# Side-chain replacements in a nanobody against a Myxococcia nucleotidyltransferase domain protein

The target is a polymerase beta nucleotidyltransferase domain-containing protein from Myxococcia.

Target sequence: MDLEPARDRILREVSAVAVIYLFGSAARDDLHASSDVDLAFLADRPLDPVARFALQERIAGDLHRDVDLVDLRTASTVMRVQVIVGGQILFERDPAERALFEASALGAYARLNEARRDILEDVRRSGRVHG

Starting nanobody, numbered sequentially: QVQLVESGGGLVQAGDSLTLSCAASGRTSNVSLYGWFRQHPGKEREFVASITLRRDSIYYADSVKGRFTISRDDVKNMVYLQMNSLKPEDTAVYYCAAIDLLETGGKRRLTLYWGQGTQVTVSS

Here is the predicted structure of the unmutated complex.
């Protein structure tokens, strides 16, 4: 699948894009007719949610497939790590900037994983969940 | 499941070099990232270095950049951390980590695995 139309549209419509990723099944070359195309971008500022949805639908038109477009500035830590470890890079403004983003997201994920582990150990010892 | 076993820690002098090794075994086919984290006494684990297997991308924390090198032997399923110009501030328990990303039926599952850790102590 040619993803240049999608990359180029994101670069035209979103200001100050630092990175664009392809992730999910398309990044694994496991595409089939019913597969969505999963795209993620990082920009200096978050994109307005209405604008993000409109852009998502325009990209879907470009590719003739359903598209899920993720704004990494507002995405969860888990979503950021899924994109980082499973994705391919379609565009990067500066490799050093991308490296810093990825290192920060991985660090945050490790801290989140430690917090969840502590909660599970508390439940095991006390026999109840503390919310 | 993925098992990780670190080795190579010990007591060294400031300025010395040390190589940590991590042997990965089990169901490693879905591992997307191997990395090293460290934990100073009383602090949370902090990122040190990683390699993303899909695109061979390597990342380092600023505090170790230029001194530490991560590498991988995919035939032996080994991950290494070469630590040069060691400082007392590098004293910590070092943990090997693996992130496995499983995509099945359109669902994505992320699992983080840890080794038991290996102590590195750098005396001044």
């Amino acid at each position: 699948m040619d993803l240049e139309p999608a990359r180029d549209r994101i670069l035209r419509e979103v200001s100050a894009v630092a990175v664009i990723y392809l992730f999910g099944s398309a990044a694994r070359d496991d595409l089939h007719a019913s597969s969505d195309v999963d795209l993620a971008f990082l920009a200096d500022r978050p994109l307005d949610p209405v604008a993000r949805f409109a852009l998502q639908e325009r990209i879907a038109g470009d590719l003739h497939r359903d598209v899920d477009l993720v704004d990494l500035r507002t995405a969860s830590t888990v979503m950021r790590v899924q994109v980082i470890v499973g994705g391919q890079i379609l565009f990067e403004r500066d490799p050093a900037e991308r490296a810093l983003f990825e290192a920060s997201a991985l660090g945050a994920y490790a801290r989140l994983n430690e917090a969840r582990r502590d909660i599970l150990e508390d439940v095991r010892r006390s026999g109840r969940v503390h919310g | 499941q993925v098992q990780l076993v670190e080795s190579g820690g010990g007591l060294v002098q400031a300025g010395d070099s040390l190589t940590l090794s991590c042997a990965a075994s089990g169901r490693t086919s879905n591992v997307s990232l191997y990395g090293w984290f460290r934990q100073h006494p009383g602090k949370e684990r902090e990122f040190v270095a990683s390699i993303t297997l899909r695109r061979d991308s390597i990342y380092y924390a600023d505090s170790v950049k230029g001194r530490f090198t991560i590498s991988r032997d995919d035939v032996k399923n080994m991950v290494y951390l070469q630590m040069n110009s060691l400082k007392p501030e590098d004293t910590a328990v070092y943990y090997c980590a693996a992130i496995d990303l499983l995509e099945t039926g359109g669902k994505r599952r992320l699992t983080l695995y840890w080794g038991q850790g290996t102590q590195v102590t750098v005396s001044s």

Nothing here is measured experimentally; all structures and binding effects are computational predictions.

## Variant 1: R55->T, L110->K

R55->T with L110->K greatly weakens predicted binding relative to the starting design. In CDR2, binder R55 hydrogen-bonds to the backbone of target I84 and G87 and forms a salt bridge with E102. In CDR3, binder L110 rests against target V81, Q82 and Y109.

The variant has no reliable modelled pose. Threonine probably lacks the reach of arginine, and lysine brings charge to a largely nonpolar patch, so either could be responsible.

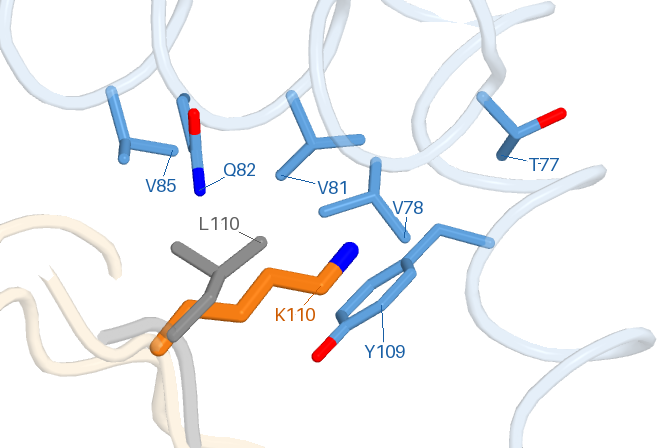
L110->K laid onto the earlier design's pose, with the old side chain gray, the new one orange and target residues, including V81, Q82 and Y109, blue. Throughout, dashed lines are the polar contacts of just the one model drawn; the text goes by what most predictions agree on, which may be fewer bonds.

## Variant 2: L101->T

L101->T versus the running best: predicted far worse. Binder L101 in CDR3 lies against target V85, and with threonine the complex cannot be placed with confidence. This single replacement suggests that the position needs a sizeable hydrophobic side chain.

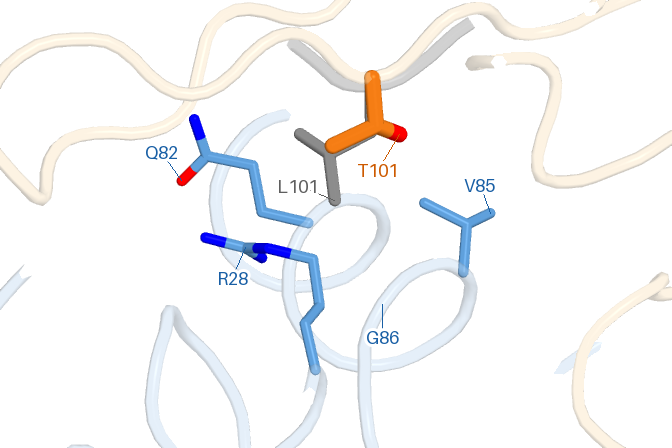
L101->T beside target Q82, V85 and G86.

## Variant 3: R54->L, R109->T

R54->L with R109->T leaves the nanobody a stronger predicted binder. Binder R54 hydrogen-bonds to the backbone of target A27 and G86, but sits close to the positive charge of target R28. Leucine instead settles against target G86, G87 and Q88.

Relief of repulsion and new packing plausibly outweigh the lost hydrogen bonds. Binder position 109 makes no lasting target contact before or after, though its contribution cannot be separated. Both replacements enter the running best.

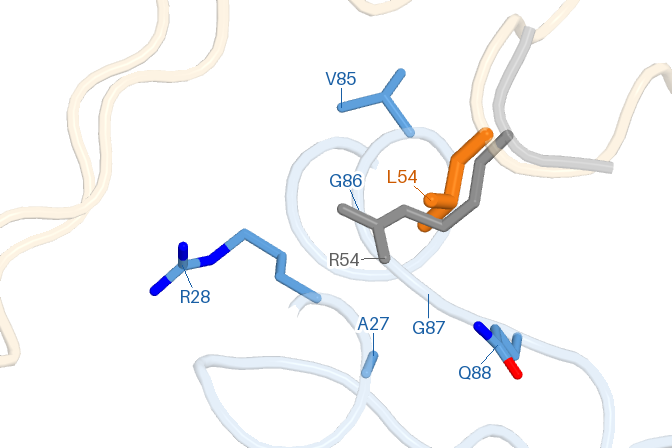
R54->L near target R28, G86, G87 and Q88.

## Variant 4: E103->H

The predicted outcome of E103->H is a loss of binding. Binder E103 in CDR3 contacts target G24 and forms a salt bridge with R28, whereas histidine only grazes them. The bridge appears to be worth more than relief from the nearby negative charge of target D38.

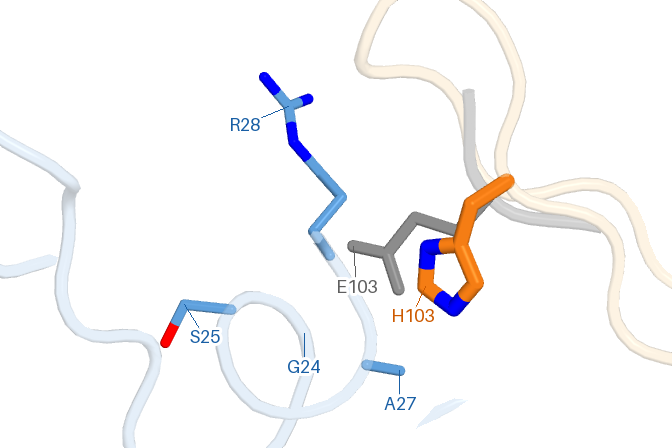
E103->H beside target G24 and R28.

## Variant 5: S32->Y, L112->F

S32->Y with L112->F sharply weakens computed binding. Binder S32 in CDR1 touches target V85, while binder L112 in CDR3 sits against target Y109 and N113. No dependable pose emerges. The larger aromatic rings may crowd either site.

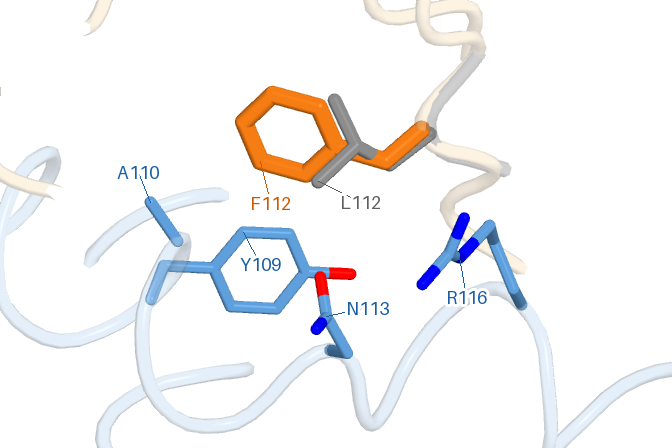
L112->F near target Y109, A110 and N113.

## Variant 6: S57->W, L112->I

S57->W plus L112->I versus the running best: predicted far worse. Binder S57 in CDR2 has no persistent target contact, and the new pose is too uncertain to read. Tryptophan may be too bulky, or isoleucine's branching near the backbone may spoil the fit against target Y109 and N113.

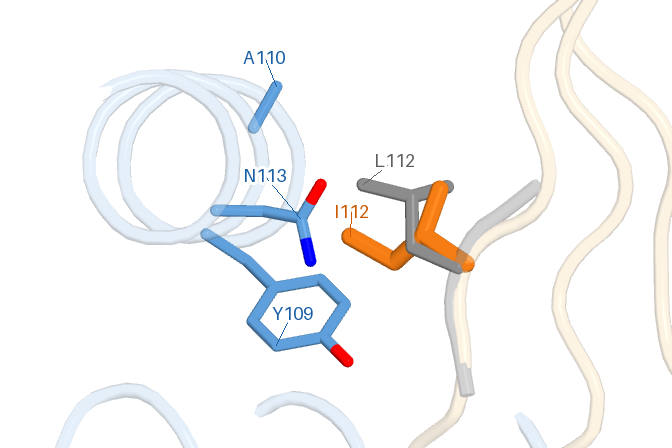
L112->I laid onto the earlier design's pose, beside target Y109, A110 and N113.

## Variant 7: Y59->K

Y59->K leaves the nanobody a much weaker predicted binder. Binder Y59 in CDR2 covers target R98, A99 and E102, with hydrogen bonds to R98 and E102. Lysine forms a salt bridge with E102 but gives up R98 and A99. Lost nonpolar packing, and perhaps a positive charge near target R98, seem to cost more than the bridge returns.

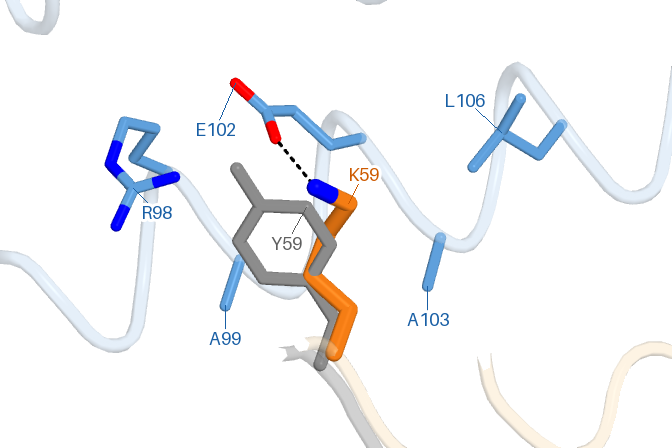
Y59->K facing target R98, A99 and E102.

## Variant 8: S50->V, R108->K

The computed outcome of S50->V with R108->K is a loss of binding. Binder position 50 in CDR2 only brushes target L106 as either residue. In CDR3, lysine keeps arginine's salt bridge with target D38, its packing against F23 and Q82, and the backbone hydrogen bond to Q82.

The differences lie elsewhere: binder F37 and F47 lose target L106, and binder Y59 loses its packing against target R98. The interface may shift a little, but the local contacts do not show which replacement causes this.

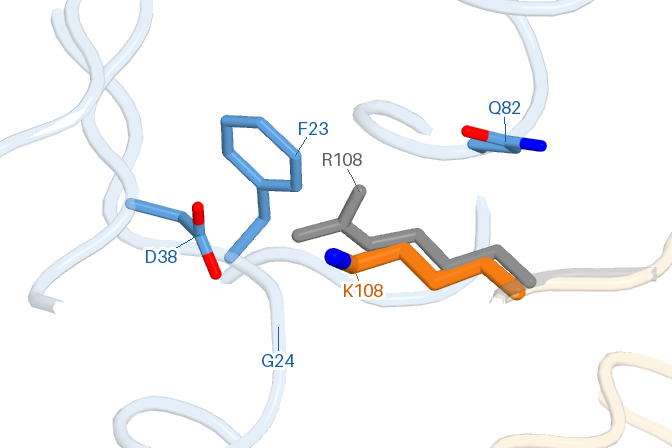
R108->K among target F23, D38 and Q82.

## Variant 9: S50->R, L101->V

S50->R with L101->V greatly weakens predicted binding. The modelled pose is unreliable. Arginine may be hard to accommodate near target L106, and valine may be too short to cover target V85 as binder L101 does. The latter fits the threonine result, but is not isolated here.

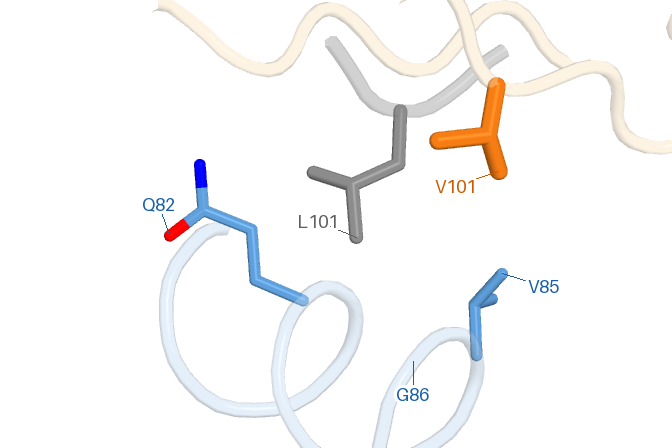
L101->V beside target Q82, V85 and G86.

## Variant 10: E103->W, L110->M

E103->W plus L110->M versus the running best: predicted far worse. Tryptophan touches target G24 but loses the salt bridge with R28. Methionine retains leucine's contacts with target V78, V81, Q82 and Y109.

Packing also disappears between binder F37 and target L106 and between binder Y59 and target R98, as does the backbone hydrogen bond from binder R108 to target Q82. Given E103->H, the missing glutamate probably contributes, although methionine may too.

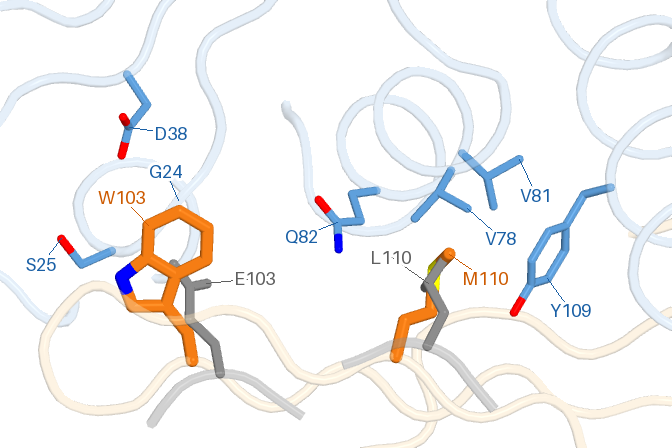
L110->M and E103->W with target G24, V78, V81, Q82 and Y109.

## Variant 11: S50->N, L54->W

S50->N with L54->W leaves a much weaker binder in the prediction. Asparagine, like serine, scarcely meets target L106. Tryptophan keeps target G86, reaches R28 and hydrogen-bonds to the V85 backbone, but abandons leucine's contacts with G87 and Q88. That exchange may be unfavorable, or binder position 50 may tolerate little beyond serine.

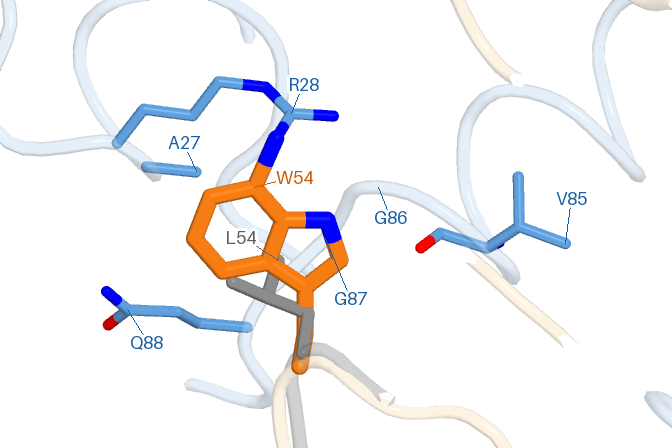
L54->W near target R28, V85, G86, G87 and Q88.

## Variant 12: R55->G, E103->R

The predicted outcome of R55->G with E103->R is a large loss of binding. No trustworthy pose is available. Glycine removes the side chain that links to target I84, G87 and E102, while arginine at binder position 103 would face target R28 with a like charge. Either could destabilize the complex.

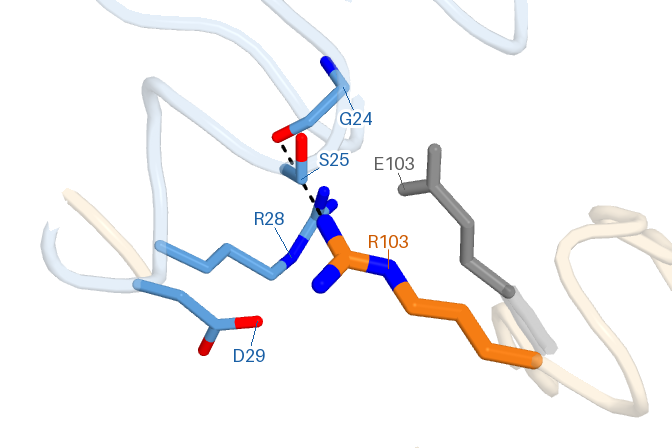
E103->R near target G24, R28 and D29.

## Variant 13: S57->D, T104->S

S57->D with T104->S strengthens predicted binding. Aspartate gives binder position 57, previously unengaged, a salt bridge with target R98. Binder position 104 in CDR3 has no steady partner as either residue. Meanwhile, binder T52 gains contact with target V85, and binder Y59 stops packing against target R98.

The new bridge is the likeliest explanation, though the replacements are not separated. Both join the running best.

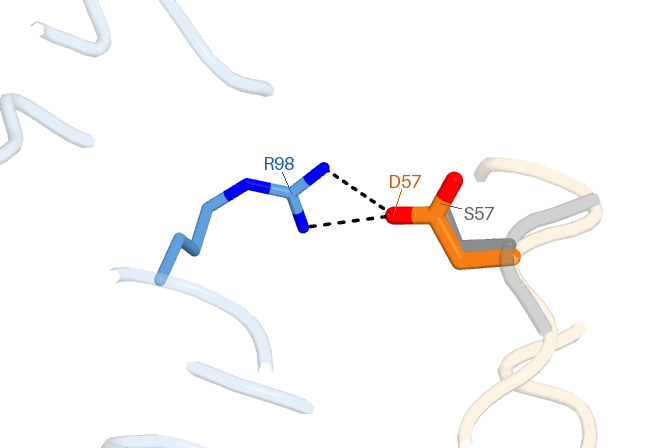
S57->D beside target R98.

## Variant 14: S32->A, D57->S

S32->A plus D57->S versus the running best: predicted worse. Alanine still touches target V85, but restoring serine at binder position 57 removes the bridge to target R98. Binder T52 also loses target V85, and binder E103 is no longer close to target D38. The result supports a role for the aspartate without excluding a cost from alanine.

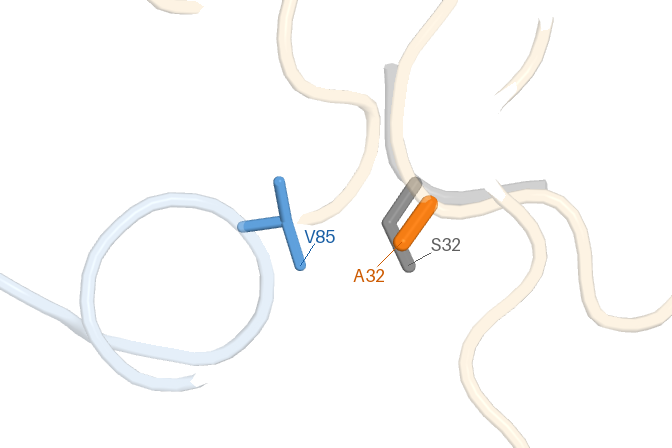
S32->A beside target V85.

## Variant 15: Y59->L

Y59->L leaves the nanobody a stronger predicted binder. Leucine keeps the packing against target A99 and E102 while dropping tyrosine's hydrogen bonds to R98 and E102. The contacts alone do not explain the gain. With binder D57 now pairing with target R98, a compact nonpolar side chain may suit this spot better. L59 is carried into the running best.

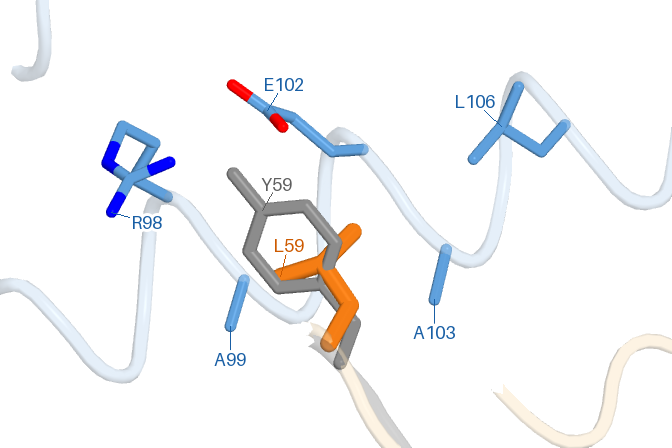
Y59->L facing target R98, A99 and E102.

## Variant 16: L59->I, L101->F

The predicted outcome of L59->I with L101->F is no real change in binding. Isoleucine keeps target A99 and E102 and adds A103. Phenylalanine keeps target V85 and adds Q82 and G86. However, binder R108 loses its backbone hydrogen bond to target Q82. Gains and losses may cancel, and neither replacement is kept.

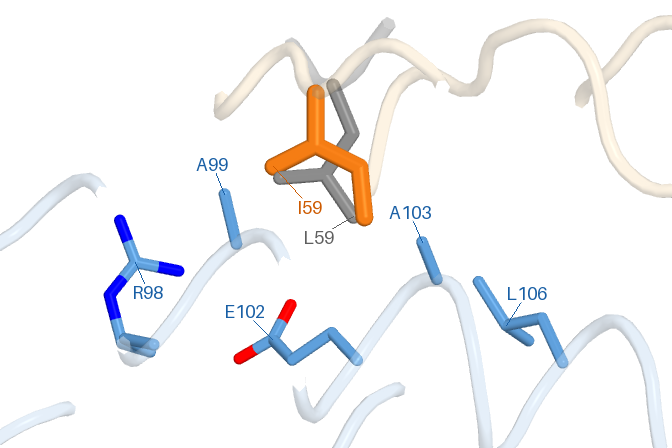
L59->I facing target A99, E102 and A103.

## The design with R54->L, S57->D, Y59->L, T104->S and R109->T

The overall best is variant 15. It is predicted to bind far better than the starting nanobody, and its interface is modelled with confidence.

Final sequence: QVQLVESGGGLVQAGDSLTLSCAASGRTSNVSLYGWFRQHPGKEREFVASITLLRDDILYADSVKGRFTISRDDVKNMVYLQMNSLKPEDTAVYYCAAIDLLESGGKRTLTLYWGQGTQVTVSS

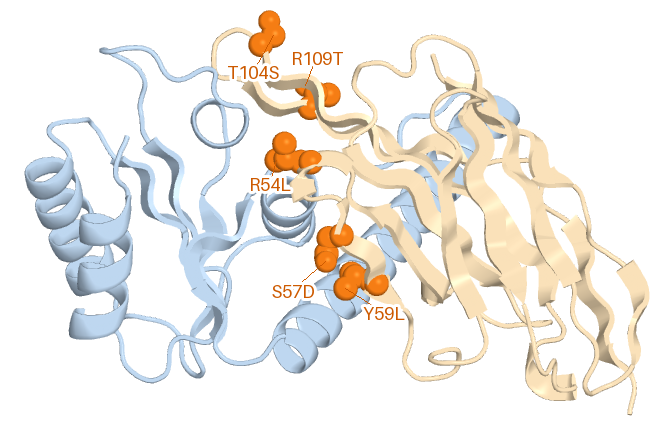
The final complex, with the target pale blue, the binder pale orange and side chains that differ from the start as orange spheres.

## What the predictions favor for this target

The predictions favor hydrophobic cover over target V85, L106 and Y109, supplied by binder L33, I99, L101, L110 and L112 and framework F37 and F47. Position 101 appears to need nonpolar bulk: leucine serves, and phenylalanine is tolerated alongside L59->I. Leucine is also favored at binder position 59 and, with less direct evidence, at 54.

Around this core, they favor complementary charges: binder R55 with target E102, binder D57 with target R98, binder E103 with target R28, and binder R108 with target D38. Framework E44 and R45 pair with target R111 and E114, although neither is varied.

The clearest things to avoid in the binder are threonine at 101, lysine at 59 and histidine in place of E103. Losing R55, enlarging S32 or S50, and replacing L110 or L112 also accompany weaker predicted binding, but only in paired replacements, so those cautions are less certain.